The target is an Ada DNA repair metal-binding domain-containing protein from Alphaproteobacteria, or possibly one domain of it. Its binding site is made up mostly of loops, with a few strand residues, and mixes nonpolar side chains with several arginines.

Target sequence: MGRALSSHFNHGPTLVTHAPLQNRVLPTGEIVSASFRGTFTGNRGILDLDAQGRLGTSRWKHKHWIICDLVHPRGRYHGPRPARGWTPLFFIDEAIALAAGHRPCAYCRPKAYRAWVKAWSRAHGGSSGHKEIDMALHSARVTRARTQIRHEAVLRDLPDYVFVLYRDQPHLVFNRSLYPFESGAYGSAVALPFDARQATVLTPHPTLAVLAAGYEPETCSIPDG

The starting binder is a 91-residue minibinder with four helices: SEDVEIYYKLSKEFVKFMEKLIEKEENEDEKKYYQSYLDKFKKLAEKGDLLALFLIYAFFKFNLDIDPEEYGFSKESQKKLVDLLIKYGYI

Folding the sequences together gives this model.
Amino acid sequence: MGRALSSHFNHGPTLVTHAPLQNRVLPTGEIVSASFRGTFTGNRGILDLDAQGRLGTSRWKHKHWIICDLVHPRGRYHGPRPARGWTPLFFIDEAIALAAGHRPCAYCRPKAYRAWVKAWSRAHGGSSGHKEIDMALHSARVTRARTQIRHEAVLRDLPDYVFVLYRDQPHLVFNRSLYPFESGAYGSAVALPFDARQATVLTPHPTLAVLAAGYEPETCSIPDG
Amino acid sequence: SEDVEIYYKLSKEFVKFMEKLIEKEENEDEKKYYQSYLDKFKKLAEKGDLLALFLIYAFFKFNLDIDPEEYGFSKESQKKLVDLLIKYGYI
């Protein structure tokens, strides 16, 4: 009997709701339960959510971490059949997704992907396919113990759109200023120090090089300095 | 409420979509995958659980070779789905 053809869902007058799902990604790479809305989506493979919308211990299941549009702009896909069962993750903006180790999706964001690959070639030399790019990113973003890899750099030398830890808080480097990221938004600018101090960099080293080579990610509103 | 009415409409449209997709699919492994997904969806939908709507969103995101409109999951329904998921903090 075709139960699906005759389905009248028997539920009460109210909906069962949950706290925000554990599917928001911070500039630190952490996946959290938070109320802020993403403007981009992506995945790291199948990351099962429990009945309360919480993740288990896994934080990725594959190495192809992409940045996709929230809504599919086209109904047609002409490439190889993709892997199935992926768990959507959400990012406030592209700069955060890059800091978390993701890169533009070739399918739903082909213009961004072409710009990404062009900047990658300038930064790292040669021609690289997505497999080589994703392997390089993976080696530079996480350990086998599921911790995010950090590196140090001279703060004043960093290109725009890089995330650093400043006073133990993520800050976006932009227009010679540091913008704290808190509660799903950028806060007021802090002047970039002129000295040669080092900072912990959240953005993976290969991605930092791509940003230095001129890739310009999309950001949400950044307050005037 | 209006949210309950939208939820119910989206759920019915998704079930109809999945039934057509399953009916038309020739590969037995793909049929089993779609049927398993539909069964999981129905368990949540029976409770009025908003996680069911997240499953609709995730399905179309994961199956890039599938056009939601092919079996009647309209652009209007896609917009209402996204709006409701945003309202309740799921995306």

All structures and binding effects described here, however plausible, are computed predictions and not measurements. Each round applies its substitutions together to the best design so far, called the reference.

In round 1, the binder is altered by D39E/I66G, and its predicted grip on the target tightens. Position 39, in helix 2, makes no lasting contact with either side chain. Loop position 66 grazes target G75 as isoleucine, and also R76 and Y77 as glycine. Nearby, binder F62 gains target G42, while binder D65 loses its salt bridge to R81. Glycine may let this loop settle differently, although the contacts offer no clear explanation. Both substitutions are carried forward.

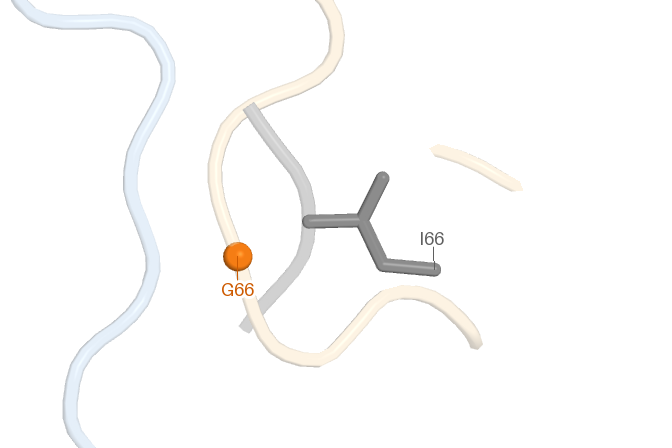
I66G, with no target residue near enough to draw; close-ups show old side chains in gray, new ones in orange and target residues in blue. Here and below, any dashes link polar atoms that lie close in one sampled model; the description keeps to bonds found in a majority of the models.

Round 2 evaluates G48N/L50I/F60L, which is predicted to help binding. Binder positions 48, in a loop, and 50, in helix 3, keep their backbone hydrogen bonds to target V16. N48 now rests against target L15, while I50 gives up L15 and retains T17. Position 60 in helix 3 stays out of contact. Binder Y88 also gains target L15, and I91 gains L70, so the benefit may be spread across the interface. All three substitutions enter the reference.

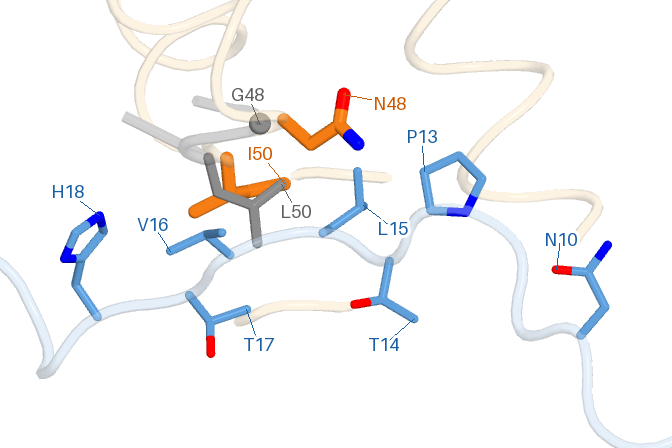
L50I and G48N beside target L15, V16 and T17.

Should V4S/I91E be adopted in round 3, the target is expected to be held far more weakly. In helix 1, V4 lies against target T14 and L15, whereas serine instead hydrogen-bonds to the P13 backbone. At the binder's C terminus, E91 forms a salt bridge with target R37 and still touches F90, but loses isoleucine's contact with L70. The new polar interactions apparently fail to repay the lost nonpolar packing, and the pair is discarded.

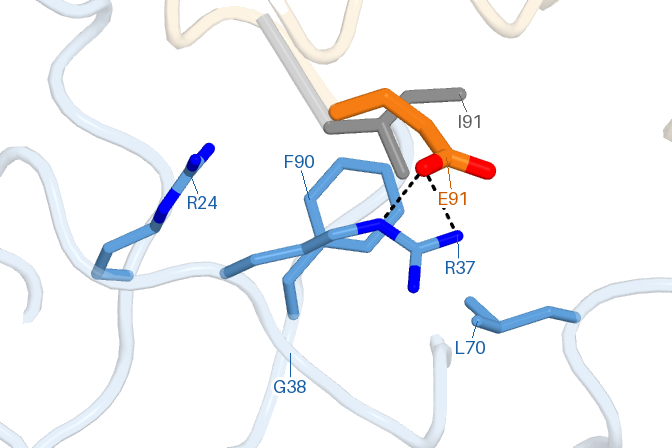
I91E with target R24, R37, L70 and F90.

Following V82Y/I86L in round 4, the target is predicted to be bound worse than by the reference. Both positions lie in helix 4. Tyrosine extends the contact at 82 from target V71 to L70, and leucine meets target R37 as isoleucine does. Elsewhere, binder N48 loses target L15. The local contacts do not explain the decline, and neither substitution is kept.

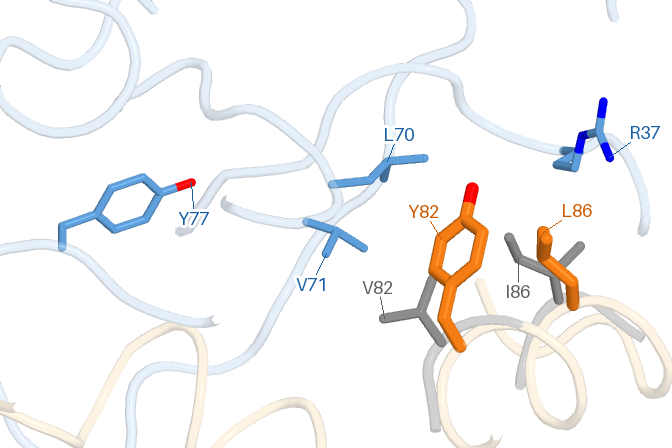
V82Y and I86L near target R37, L70 and V71.

With the reference as the baseline, F62E/N63S in round 5 lowers predicted affinity. F62, at the end of helix 3, nestles among target G42, N43, C68, W86 and P88. Glutamate loses G42 and C68 and places a charge beside tryptophan and proline, which is probably costly. In the adjoining binder loop, S63 replaces packing against target G85 with a hydrogen bond to its backbone. The reference stands.

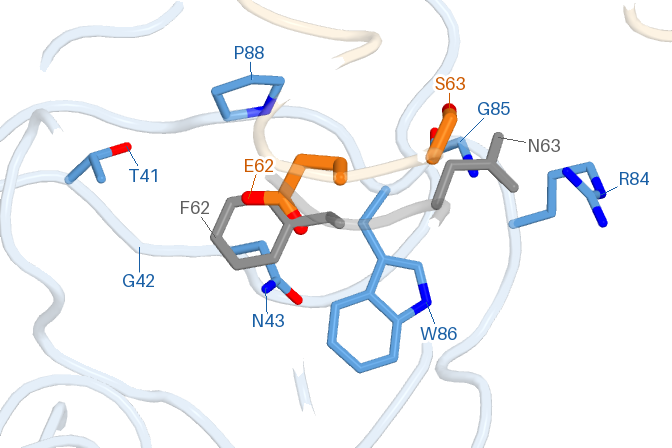
F62E and N63S with target G42, N43, G85, W86 and P88.

In round 6, the binder is altered by N48G/Y57H, and its modelled grip loosens sharply. Restoring glycine at 48 removes that position's contact with target L15. In helix 3, Y57 touches target P88 and F90 and hydrogen-bonds to the L70 backbone, but histidine retains only F90. The smaller, more polar ring seems to cover this nonpolar patch poorly. Both substitutions are dropped.

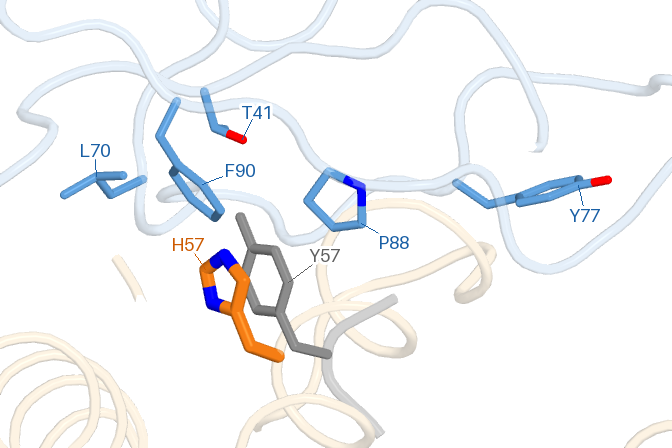
Y57H with target T41, L70, P88 and F90.

Round 7 evaluates Y57F/L64R, which helps computed binding. Without the hydroxyl, F57 cannot hydrogen-bond to target L70, but it packs against T41 and L70 as well as P88 and F90. In the binder loop, L64 has no stable partner, and arginine only brushes target R76, Y77 and P82. Broader packing may offset the lost hydrogen bond, though neither substitution can be credited alone. The pair joins the reference.

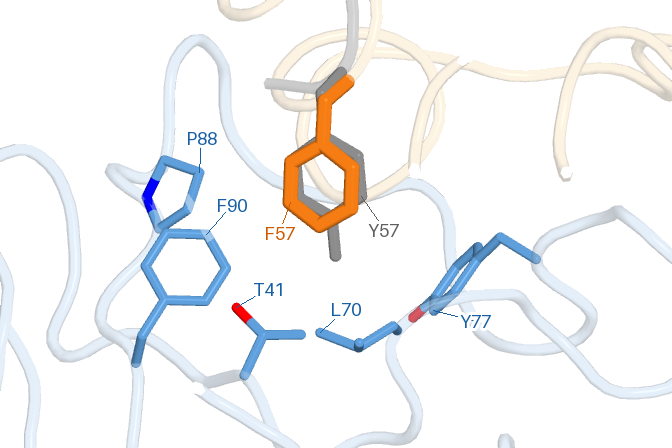
Y57F with target T41, L70, P88 and F90.

Should F54Y/G89L be adopted in round 8, the predicted hold on the target becomes much weaker. Y54 in helix 3 keeps phenylalanine's contacts with target L21, P88 and F90, but brings a hydroxyl into nonpolar surroundings. L89, in the binder's tail, keeps the backbone hydrogen bond to target R24, yet neighbouring Y90 loses its hydrogen bond to H18 and its packing against L21. Either the hydroxyl or the loss of glycine could displace the tail. Neither change is retained.

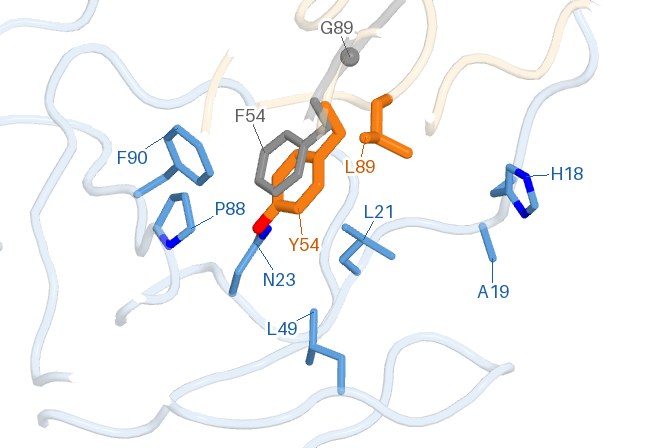
F54Y and G89L with target H18, L21, P88 and F90.

Following N63D/Y90S in round 9, modelled binding is far worse than that of the reference. D63 keeps the hydrogen bond to the target G85 backbone and adds contacts with R84. In the tail, S90 hydrogen-bonds through its backbone to target N23 and R24, but lacks tyrosine's packing against L21 and its bond to the H18 backbone. Loss of the long aromatic side chain is the likelier cause. The reference is unchanged.

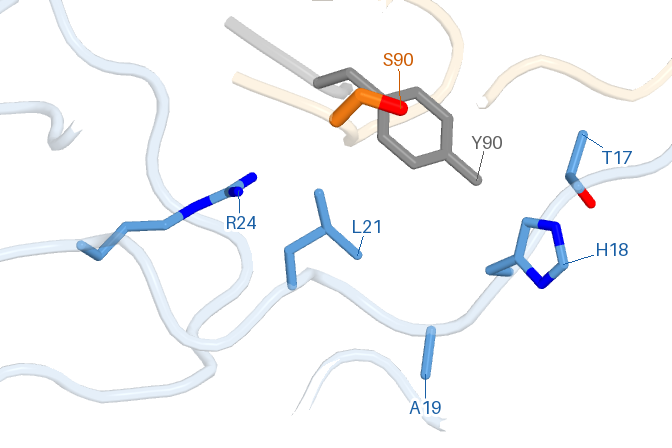
Y90S near target H18, L21 and R24.

Relative to the reference, G89Q/I91L in round 10 greatly lowers predicted affinity. Both tail positions keep their backbone hydrogen bonds to target R24, and glutamine adds a contact with S35. L91 still meets target F90 but no longer L70. Side-chain shape may therefore matter at 91, or the tail may need glycine's conformational freedom at 89. The pair is set aside.

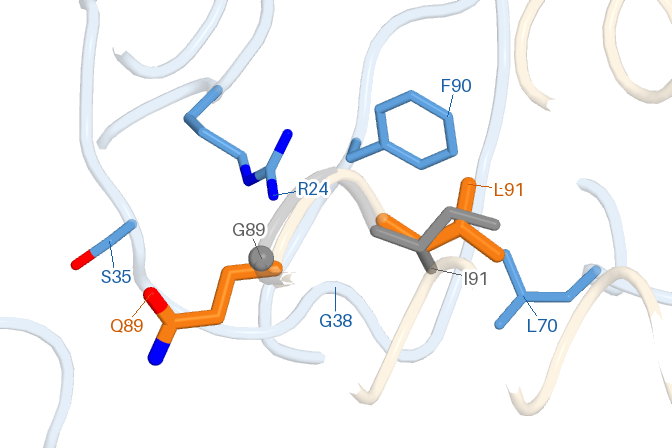
I91L and G89Q with target R24, S35, L70 and F90.

In round 11, the binder is altered by E30V/L51F, and its computed grip becomes much looser. E30 in helix 2 forms salt bridges with target R81 and R84, which valine exchanges for a contact with P82. L51 in helix 3 fits against target H18 and L21, whereas the bulkier phenylalanine keeps only L21. Lost charge pairing and a poorer fit may both contribute, and neither substitution is carried forward.

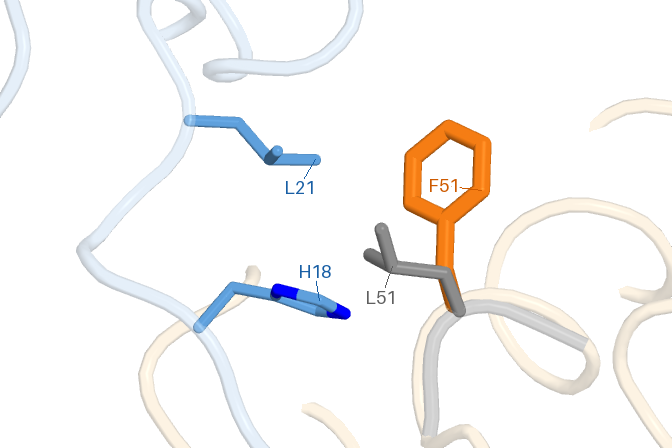
L51F beside target H18 and L21.

Round 12 evaluates N48Y/G89S, which is predicted to hurt binding severely. Y48 preserves asparagine's contacts with target L15 and V16 and adds P13, although binder V4 loses T14. S89 keeps the backbone bond to target R24 and adds S35. These contacts do not account for so large a decline, but even a small side chain at 89 might strain the tail. The reference remains in place.

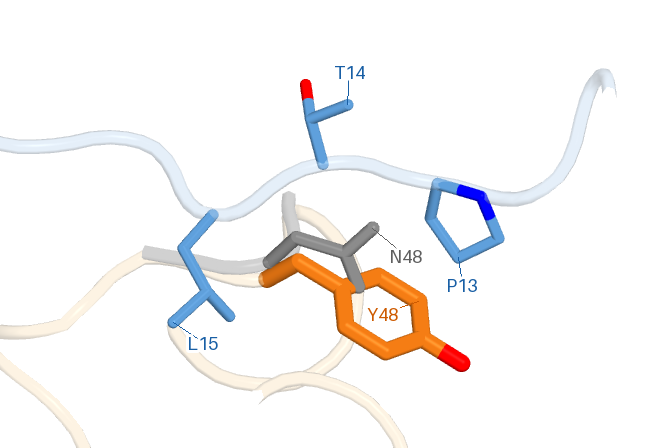
N48Y beside target P13, T14 and L15.

Should I6E/K75L be adopted in round 13, the target is expected to be held more tightly. Position 6 in helix 1 has no persistent target contact before or after, and position 75 in helix 4 lies against target R74 in both forms. The contacts thus leave the gain unexplained. Removing a lysine beside an arginine may relieve charge repulsion, and glutamate may suit a helix surface better than isoleucine. Both substitutions enter the reference.

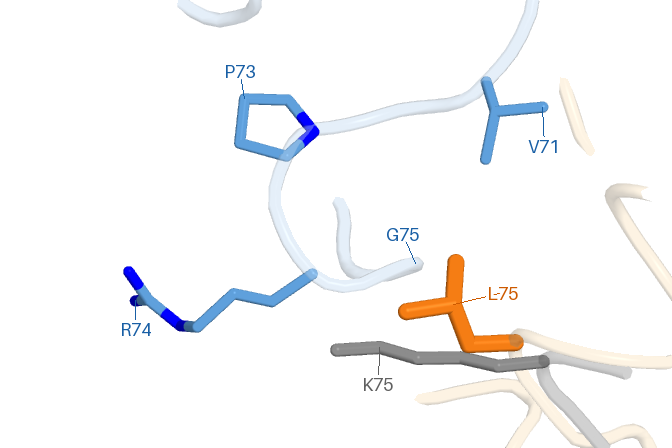
K75L near target V71, P73, R74 and G75.

Following Y8W/P68L/G89D in round 14, the target is predicted to be bound less well than by the reference. W8 in helix 1 reaches target F9 and H11, where tyrosine has no stable contact. Loop residue L68 packs against target G75 and R76, while proline only skims G75. D89 adds packing and a hydrogen bond with target S35. A cost of replacing glycine may outweigh these extra contacts, and all three changes are discarded.

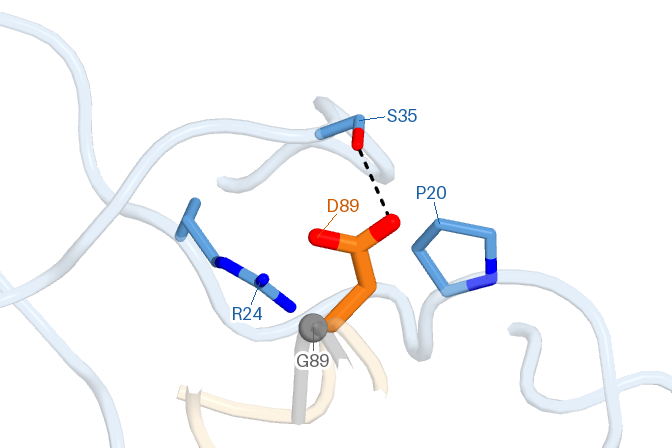
G89D with target P20, R24 and S35.

Against the reference baseline, L51S/I91Q in round 15 sharply lowers computed affinity. Serine loses leucine's packing with target H18 and L21, and binder Y90 loses its hydrogen bond to H18. Q91 keeps target F90 and picks up N23, R37 and G38, but gives up L70 and the bond to R24. Polar residues again appear to be poor replacements for well-fitted nonpolar ones. The pair is not kept.

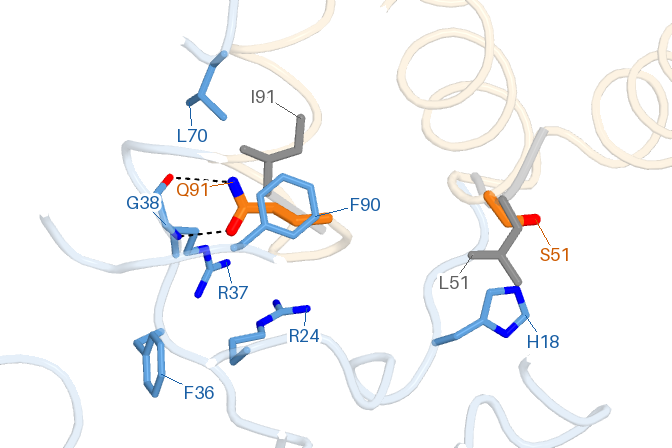
I91Q and L51S with target H18, R24, R37, G38, L70 and F90.

In round 16, the binder is altered by R64N/Y90E, and its predicted grip is greatly loosened. N64 rests against target Y77, which arginine only grazes. E90 makes a backbone hydrogen bond to target R24 but, like serine in round 9, forfeits tyrosine's interactions with H18 and L21. This shared loss suggests that the tyrosine anchors the tail. The reference stands.

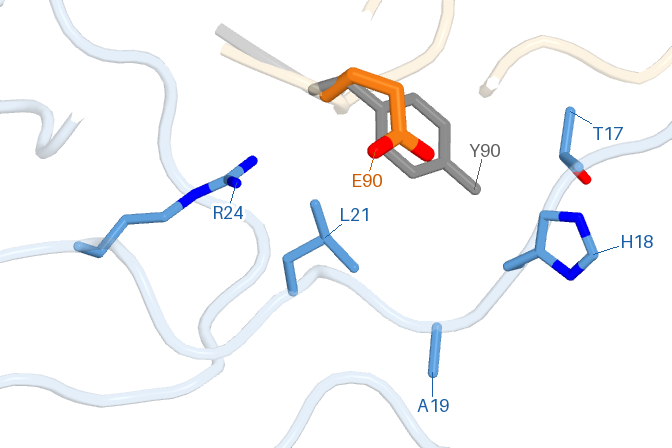
Y90E near target H18, L21 and R24.

Round 17 evaluates E30A/F57L, which substantially hurts modelled binding. Alanine removes the salt bridges to target R81 and R84, and binder Y34 also loses its hydrogen bond to R81. L57 keeps target F90 but loses T41, L70 and P88, resembling histidine in round 6. Either the missing charge or the missing ring could explain the result, and both substitutions are rejected.

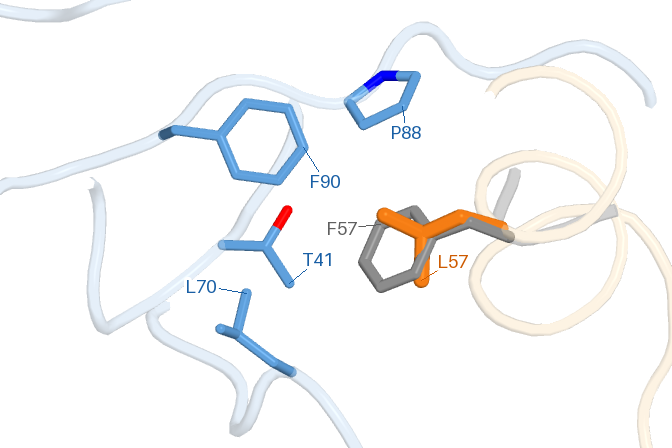
F57L with target T41, L70, P88 and F90.

Should V4T/F57Y/E69I be adopted in round 18, the target is predicted to be held about as tightly as before. T4 loses target T14 and L15 but keeps P13 and hydrogen-bonds to its backbone. Y57 regains the bond to the target L70 backbone while losing T41. Loop residue I69 reaches target G75 and R76, where glutamate has no lasting contact. Gains and losses may cancel. Since T4 sheds the same packing as S4, I91E now seems the likelier cause of the decline in round 3. The reference is retained.

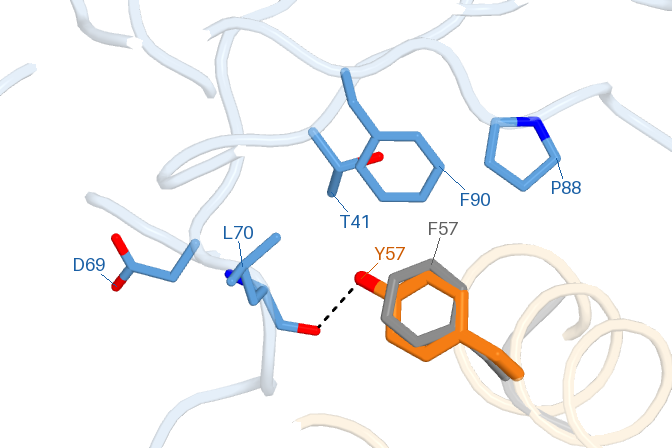
F57Y with target T41, L70, P88 and F90.

The best design is the reference established in round 13. It carries I6E/D39E/G48N/L50I/Y57F/F60L/L64R/I66G/K75L and is predicted to bind far better than the starting design, with a confidently modelled interface.

Final sequence: SEDVEEYYKLSKEFVKFMEKLIEKEENEDEKKYYQSYLEKFKKLAEKNDILALFLIFAFLKFNRDGDPEEYGFSLESQKKLVDLLIKYGYI

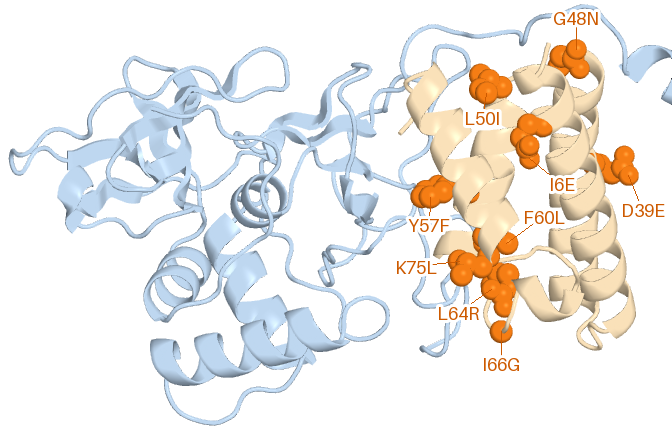
The final complex, with the target in pale blue, the binder in pale orange and side chains that differ from the start as orange spheres.

The predictions favor a binder that covers the target's nonpolar patches with helix 3, although each positional preference is inferred from combined substitutions. Binder L51 and F54 meet target L21, F54 and F57 share P88 and F90, and F62 lies against W86 and P88. Position 57 appears to need a six-membered aromatic ring, with phenylalanine or tyrosine preferred over histidine or leucine. Around this core, binder positions 48 and 50 pair through their backbones with target V16, and an acidic residue at 30 engages target R81 and R84. An uncharged residue at 75 seems to suit target R74.

In the binder's tail, the predictions favor glycine at 89, bonding through its backbone to target R24, tyrosine at 90 against H18 and L21, and isoleucine at 91 spanning L70 and F90. Every variant that changes one of these three has weaker predicted binding. Also disfavored are added polarity at 51, 54 or 62, added bulk at 51, and loss of the charge at 30. Extra contacts at the edge of the site are not expected to make up for disturbing the nonpolar core or the tail.